Client: A tyrosine sits in a loop of this site, beside a run of leucines. It belongs to a growth inhibitor from an unclassified Chloroflexota organism, possibly just one domain, with this sequence: MIGFNRGDVILINFVFSDESGIKLRPAIVVSSDDYHQGRNESVILAVTSRIDRLLIGDHVMADWKEAGLLYPSVATGIIRTINQDMIDRKLGTISSADMRAIDSNLHIMLNLS

The starting binder is an antibody Fv: VH: EVQLVESGGGLVQPGGSLRLSCAASGFTSSDFYLHWVRQAPGKGLEWVASIRTNFGSTSYADSVKGRFTISADTSKNTAYLQMNSLRAEDTAVYYCARSVYGPLDYWGQGTLVTVSS VL: DIQMTQSPSSLSASVGDRVTITCRASQSVGDDLAWYQQKPGKAPKLLIYSATNLHSGVPSRFSGSRSGTDFTLTISSLQPEDFATYYCQQDFSNPLTFGQGTKVEIK

Folding the sequences together gives this model.
Amino acid sequence: MIGFNRGDVILINFVFSDESGIKLRPAIVVSSDDYHQGRNESVILAVTSRIDRLLIGDHVMADWKEAGLLYPSVATGIIRTINQDMIDRKLGTISSADMRAIDSNLHIMLNLS
Amino acid sequence: EVQLVESGGGLVQPGGSLRLSCAASGFTSSDFYLHWVRQAPGKGLEWVASIRTNFGSTSYADSVKGRFTISADTSKNTAYLQMNSLRAEDTAVYYCARSVYGPLDYWGQGTLVTVSS
Amino acid sequence: DIQMTQSPSSLSASVGDRVTITCRASQSVGDDLAWYQQKPGKAPKLLIYSATNLHSGVPSRFSGSRSGTDFTLTISSLQPEDFATYYCQQDFSNPLTFGQGTKVEIK
Repeated sequence: MIGFNRGDVILINFVFSDESGIKLRPAIVVSSDDYHQGRNESVILAVTSRIDRLLIGDHVMADWKEAGLLYPSVATGIIRTINQDMIDRKLGTISSADMRAIDSNLHIMLNLS
Repeated sequence: EVQLVESGGGLVQPGGSLRLSCAASGFTSSDFYLHWVRQAPGKGLEWVASIRTNFGSTSYADSVKGRFTISADTSKNTAYLQMNSLRAEDTAVYYCARSVYGPLDYWGQGTLVTVSS
Repeated sequence: DIQMTQSPSSLSASVGDRVTITCRASQSVGDDLAWYQQKPGKAPKLLIYSATNLHSGVPSRFSGSRSGTDFTLTISSLQPEDFATYYCQQDFSNPLTFGQGTKVEIK
């Protein structure tokens, strides 16, 4: 089975026109491997290069280059469920330090701790 | 370390053909969009064509559809622009440029194509 | 197709001046706008991506901003090496489109 794992840094296809091509956006898989069993969805955090304004749930990635991103990046608190068919490819894997920060932010923003 | 190098420009008669090459090196992935952007003498930049290097998906400006063909050889990390039925208005410097998900972050030096009798 | 309209077409300014170049998109492009600098006889080089972010190695006197479909490139204190033509470009959708360019001349 070809699948994606929690912590994968991915590019997501957004289709804006039948003829114009695909607009790719980076994201981080935060849904567990157990969540992926028996379904074709993943839960992701949107990634942005807008480092000039941070909101609750945002994390400035320390190891963005090692994770395969091309630019200094923020893992945002914007959670989306996507169909895995929208995933263009994997860029890399988030570092343990950045994932721990994201986990902390998820607890805060969803009021789980 | 990261380079895009164009070649293949020159002088050609109207109705003639020419093939441009863009060799990419130093990139960590071979899967990106490679674009041809041209600039007529004294004019601005005009997008011409794009290819996704590993999948062959292509797009073209209306001004070149049916006359130009973009292709890629992934084993050589090289894209090509086959230009047929050339016209005087195709005279320009042709740049290749790269994107993955965002801007054209790397550009080649350009190669001059002159279409003149 | 998304048209990008730059103004002015050209300007002259002295070293130390604040220079502002504007670019308007004919429809929403979100933050998917880049600015390029091109010196005579050279390839364009990326200055600003995602409307506001400085590309690596670009001096901090350059900045970008967005208000709706209006985008601005600002040079806070013009330097002699900033003599060039500047282009905006949307990467929201194909066809990729550029503004017509703004030539900045140093007096």

Consultant: That is target Tyr71, numbering sequentially along each chain, as we also do for the antibody. Every structure and change in binding here comes from computation, not measurement.

Client: Would light N94Q strengthen the binder's grip?

Consultant: No, predicted binding stays roughly where it is. In CDR-L3, light Asn94 hydrogen-bonds to the backbone of target Ser20, whereas the longer glutamine simply rests against that residue. The bond seems dispensable, and the starting design stays.

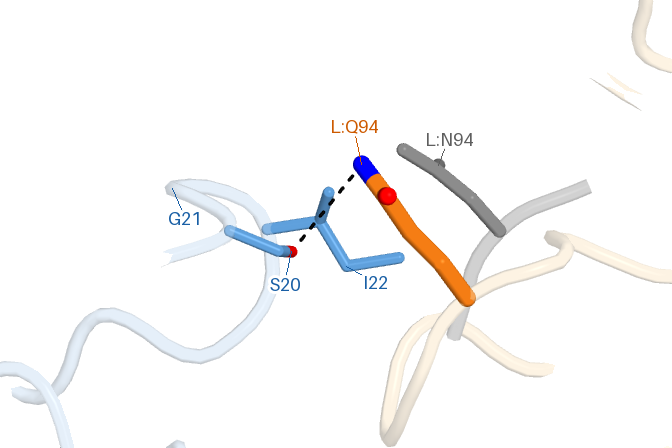
Light N94Q, with the old side chain gray, the new one orange, and target Ser20, Gly21 and Ile22 blue. Each close-up shows one of several predicted models, with close polar atoms joined by dashes; the discussion ignores those that don't recur across predictions.

Client: Does the heavy Y33L/Y101F mutant show enhanced affinity?

Consultant: No, predicted affinity is greatly diminished. Heavy Tyr33 in CDR-H1 touches target Leu24. Heavy Tyr101 in CDR-H3 nestles among target Leu11, Leu24, Pro26, Leu70 and Tyr71 and hydrogen-bonds to the Leu70 backbone. Phenylalanine's missing hydroxyl may matter, but the mutant has no reliable placement, and either substitution could be responsible.

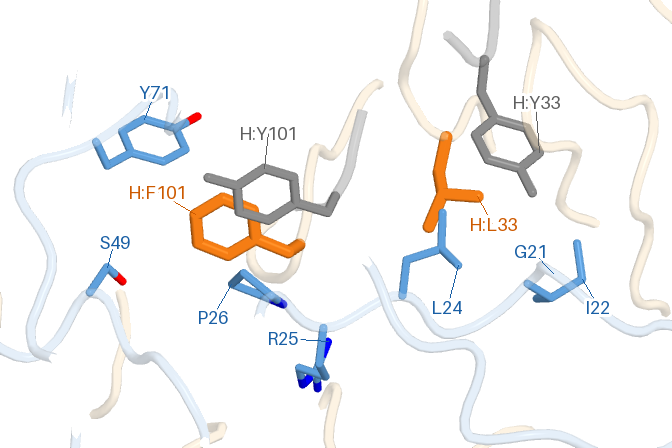
Heavy Y33L/Y101F with target Ile22, Leu24, Pro26 and Tyr71.

Client: Is binding preserved, improved or reduced following heavy S29D/F55K?

Consultant: Improved, in the prediction. Heavy Ser29 in CDR-H1 only grazes target Arg89, while aspartate forms a salt bridge with it. Heavy Phe55 in CDR-H2 has no lasting contact, while lysine pairs with target Asp88 and hydrogen-bonds to its backbone. Both supply complementary charge, though their shares are unknown. This becomes the best design so far.

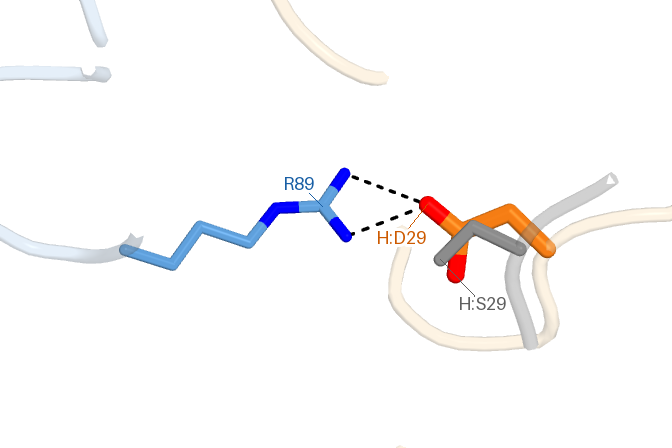
Heavy S29D with target Arg89.

Client: What happens to affinity with heavy Y101N and light L96Y?

Consultant: Predicted affinity falls sharply. Asparagine is probably too small and polar for heavy Tyr101's hydrophobic pocket, and tyrosine might crowd target Ile22, which light Leu96 in CDR-L3 now touches. With no dependable bound structure, both remain guesses.

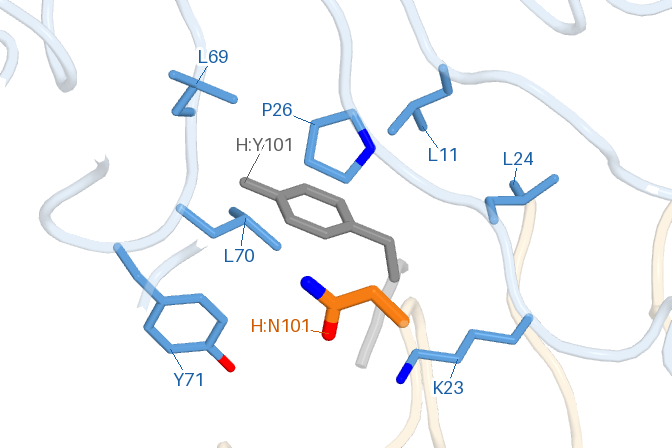
Heavy Y101N with target Leu11, Leu24, Pro26, Leu70 and Tyr71.

Client: Would heavy Y101M alone strengthen the grip?

Consultant: No, the modelled grip is far weaker, and the binder cannot be placed with confidence. Methionine is hydrophobic but has neither ring nor hydroxyl, so the pocket apparently needs tyrosine's shape, its bond to target Leu70, or both.

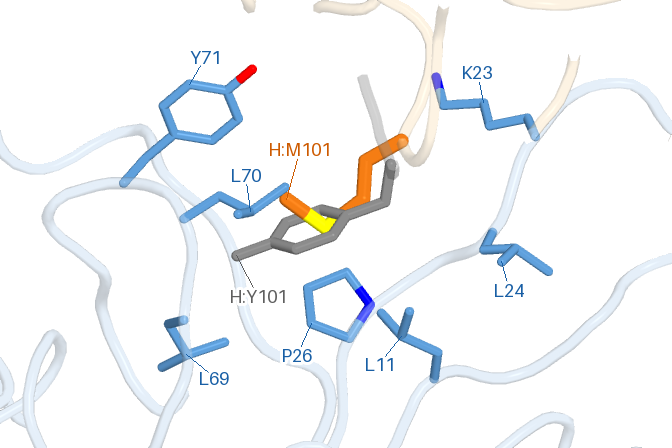
Heavy Y101M with target Leu11, Leu24, Pro26, Leu70 and Tyr71.

Client: Does heavy D31S with light D32N enhance affinity over the best design so far?

Consultant: No, computed affinity is much diminished. Heavy Asp31 in CDR-H1 forms a salt bridge with target Arg89, as light Asp32 in CDR-L1 does with target Arg25. Neutralizing both plausibly explains the loss, although the new contacts are uncertain.

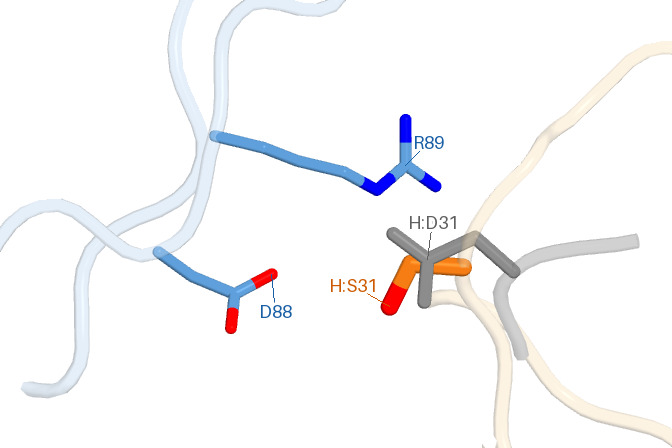
Heavy D31S with target Asp88 and Arg89.

Client: Is binding preserved, improved or reduced after heavy T58S/P103T?

Consultant: Greatly reduced, by prediction, with no trustworthy pose. Heavy Thr58 in CDR-H2 has no stable target contact, while heavy Pro103 in CDR-H3 leans on target Tyr71. Losing proline's packing and rigidity is the likelier cause, but it is not isolated.

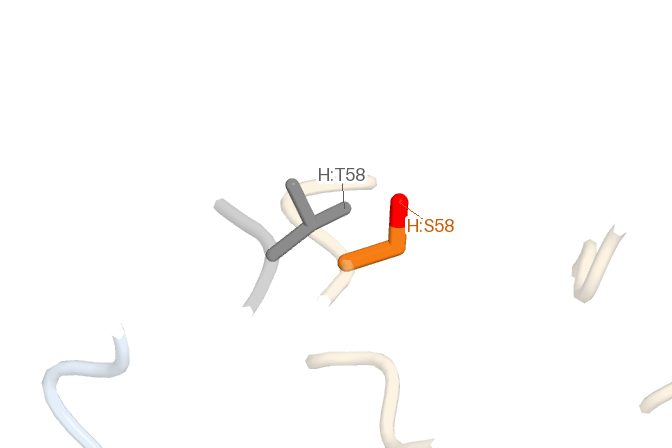
Heavy T58S, with no target residue near enough to draw.

Client: What happens to affinity when heavy Y33M and light N94H are introduced?

Consultant: Predicted affinity rises. Methionine keeps heavy Tyr33's current packing against target Ile22 and Leu24 but gives up its bond to the Gly21 backbone. Light His94 lies against target Gly21 and Ile22, and bonds to the backbone of Ile22 instead of Ser20. The pair may fit this loop better, even though heavy Lys55 loses its salt bridge. Both substitutions carry forward.

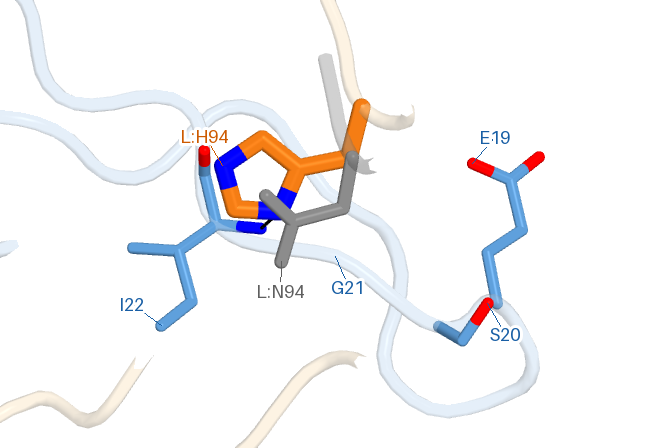
Light N94H with target Glu19, Ser20, Gly21 and Ile22.

Client: Would heavy S99D tighten the grip?

Consultant: No, it is expected to weaken it. Neither side chain steadily contacts the target from this CDR-H3 position, so the effect looks indirect. Heavy Met33 loses its packing and heavy Lys55 its backbone bond, suggesting that the added charge shifts neighboring loops.

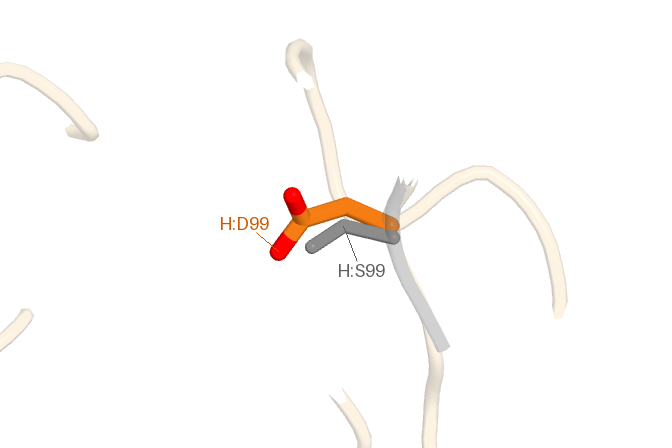
Heavy S99D, with no target residue near enough to draw.

Client: Does the mutant with heavy Y101F and light H94Y show enhanced affinity?

Consultant: No, modelled affinity is severely diminished, and no convincing complex emerges. The substitutions remove the hydroxyl in the target Leu70 pocket and the histidine bonded to target Ile22. Either loss could matter.

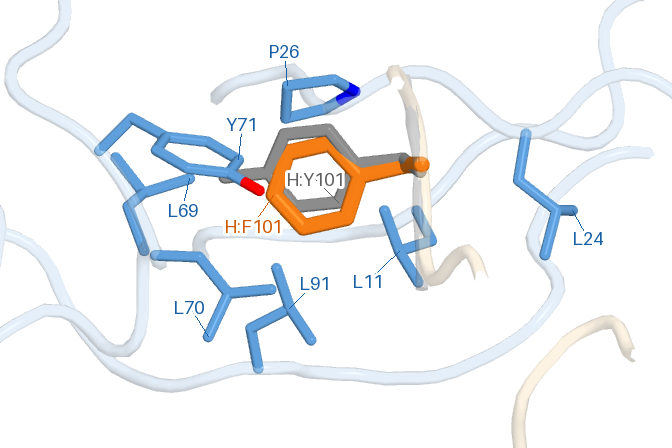
Heavy Y101F with target Leu11, Leu24, Leu70, Tyr71 and Leu91.

Client: Is binding preserved, improved or reduced following heavy Y101G with light F92L?

Consultant: Predicted binding is heavily reduced, leaving the pose uncertain. Glycine would leave the hydrophobic pocket empty. Leucine might also disturb CDR-L3, where light Phe92 lies against target Lys23 and makes a backbone hydrogen bond with Arg25.

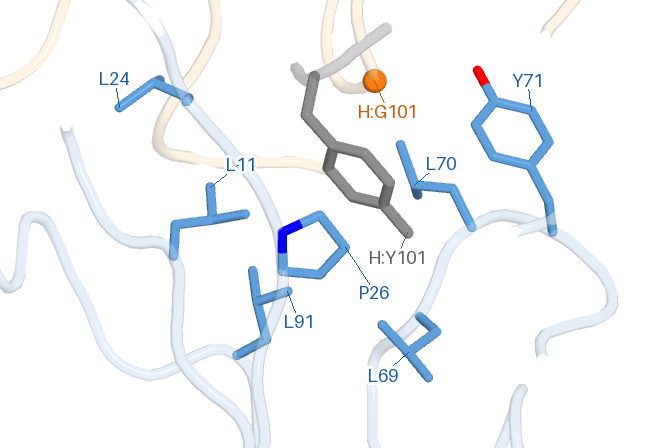
Heavy Y101G laid onto the earlier design's pose, with target Leu11, Leu24, Leu70 and Tyr71.

Client: What happens to affinity with heavy V100Y?

Consultant: Computed affinity falls. Heavy Val100 in CDR-H3 touches target Leu70; tyrosine keeps that, reaches Leu91 and hydrogen-bonds to Arg89. However, heavy Asp31 loses its packing and backbone bond with that arginine, and heavy Met33 leaves target Leu24. The larger ring seems to gain contacts at its neighbors' expense.

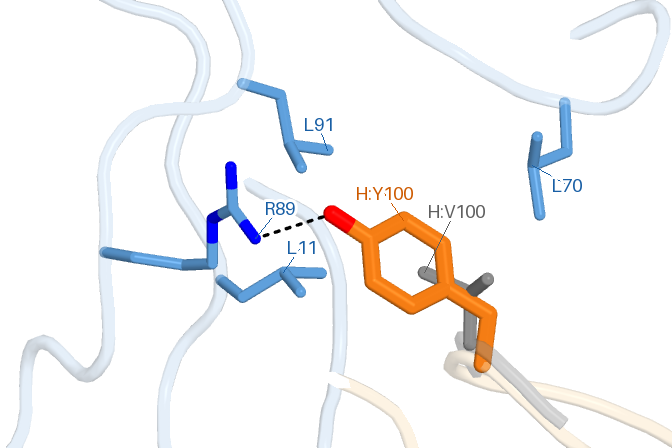
Heavy V100Y with target Leu11, Leu70, Arg89 and Leu91.

Client: Does heavy Y101F with light D32Y enhance affinity?

Consultant: No, predicted affinity is far lower, with no reliable bound arrangement. The pocket hydroxyl goes, along with the charge that pairs with target Arg25. Every mutant containing heavy Y101F so far fares badly, which implicates the hydroxyl, though each has a second substitution.

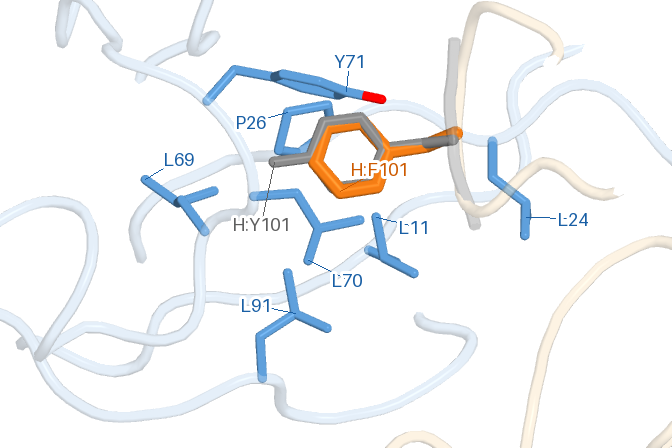
Heavy Y101F with target Leu24, Pro26, Leu70 and Tyr71.

Client: Would light N53S strengthen the grip?

Consultant: Yes, predicted binding is much stronger, making this the best design so far. In CDR-L2, serine keeps asparagine's hydrogen bond to the target Ser49 backbone, so that contact does not explain the gain. Light Ser50 now settles against target Ser49 and Arg50, and light Asp91 forms a salt bridge with target Arg25, while light Phe92 loses its bond there. Perhaps the shorter side chain lets the light chain sit closer.

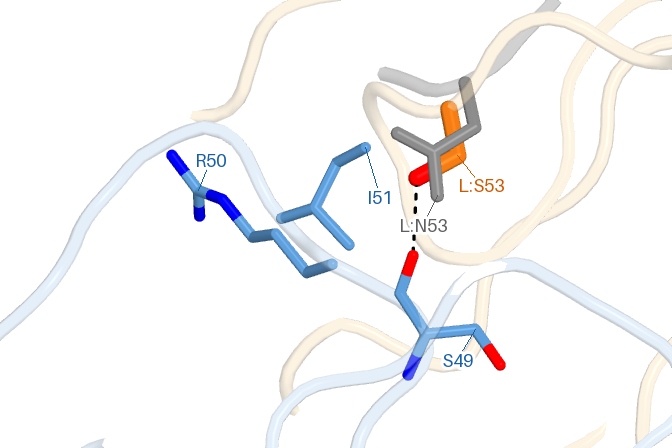
Light N53S with target Ser49, Arg50 and Ile51.

Client: Is binding preserved, improved or reduced after heavy K55F with light D31E?

Consultant: Sharply reduced, in the prediction. Restoring phenylalanine removes heavy Lys55's contacts with target Asp88. In CDR-L1, glutamate keeps light Asp31's salt bridge and packing with target Arg50, but light Ser50 loses its packing nearby. The missing lysine, the longer acid or both could be at fault.

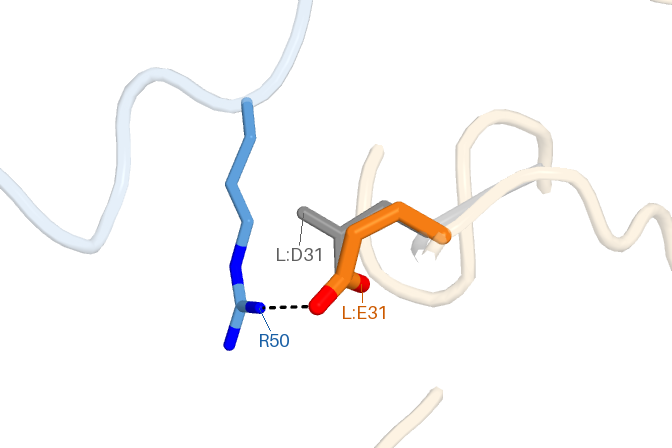
Light D31E with target Arg50.

Client: What happens to affinity with heavy S59G and light D32A?

Consultant: It is predicted to fall. Glycine in CDR-H2 loses heavy Ser59's hydrogen bond to the target Ser20 backbone. Alanine loses light Asp32's salt bridge to target Arg25, and light Asp91 also lets go of that arginine. Both sites may contribute.

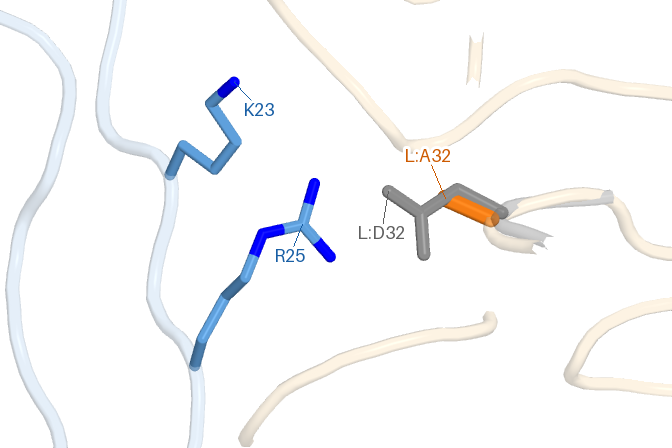
Light D32A with target Lys23 and Arg25.

Client: Which design comes out best overall?

Consultant: The one with heavy S29D/Y33M/F55K and light N53S/N94H. It is predicted to bind far better than the start, with a confidently modelled interface: VH: EVQLVESGGGLVQPGGSLRLSCAASGFTDSDFMLHWVRQAPGKGLEWVASIRTNKGSTSYADSVKGRFTISADTSKNTAYLQMNSLRAEDTAVYYCARSVYGPLDYWGQGTLVTVSS VL: DIQMTQSPSSLSASVGDRVTITCRASQSVGDDLAWYQQKPGKAPKLLIYSATSLHSGVPSRFSGSRSGTDFTLTISSLQPEDFATYYCQQDFSHPLTFGQGTKVEIK

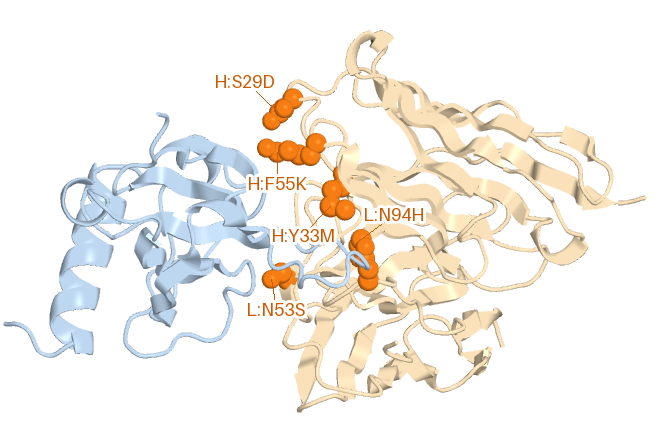
The whole final complex, with the target pale blue, the binder pale orange and side chains that differ from the start as orange spheres.

Client: What does this target want from a binder?

Consultant: The predictions favor tyrosine at heavy 101, filling the leucine-rich pocket and bonding to the target Leu70 backbone, with a compact valine at heavy 100 and proline at heavy 103 against target Tyr71.

Around that core they favor complementary charge: aspartates at heavy 29 and 31 for target Arg89, at light 32 and 91 for target Arg25, and at light 31 for target Arg50, with heavy Arg52 and Lys55 facing target Asp88. A small serine at light 53 suits the target Ser49 backbone and is the only gain traced to a single substitution. Heavy Met33 and light His94 are favored as a pair around target Ile22.

They argue against replacing heavy Tyr101, stripping the acids that face arginines, adding an acid at heavy 99, or placing a bulky ring at heavy 100, where new contacts appear to displace existing ones.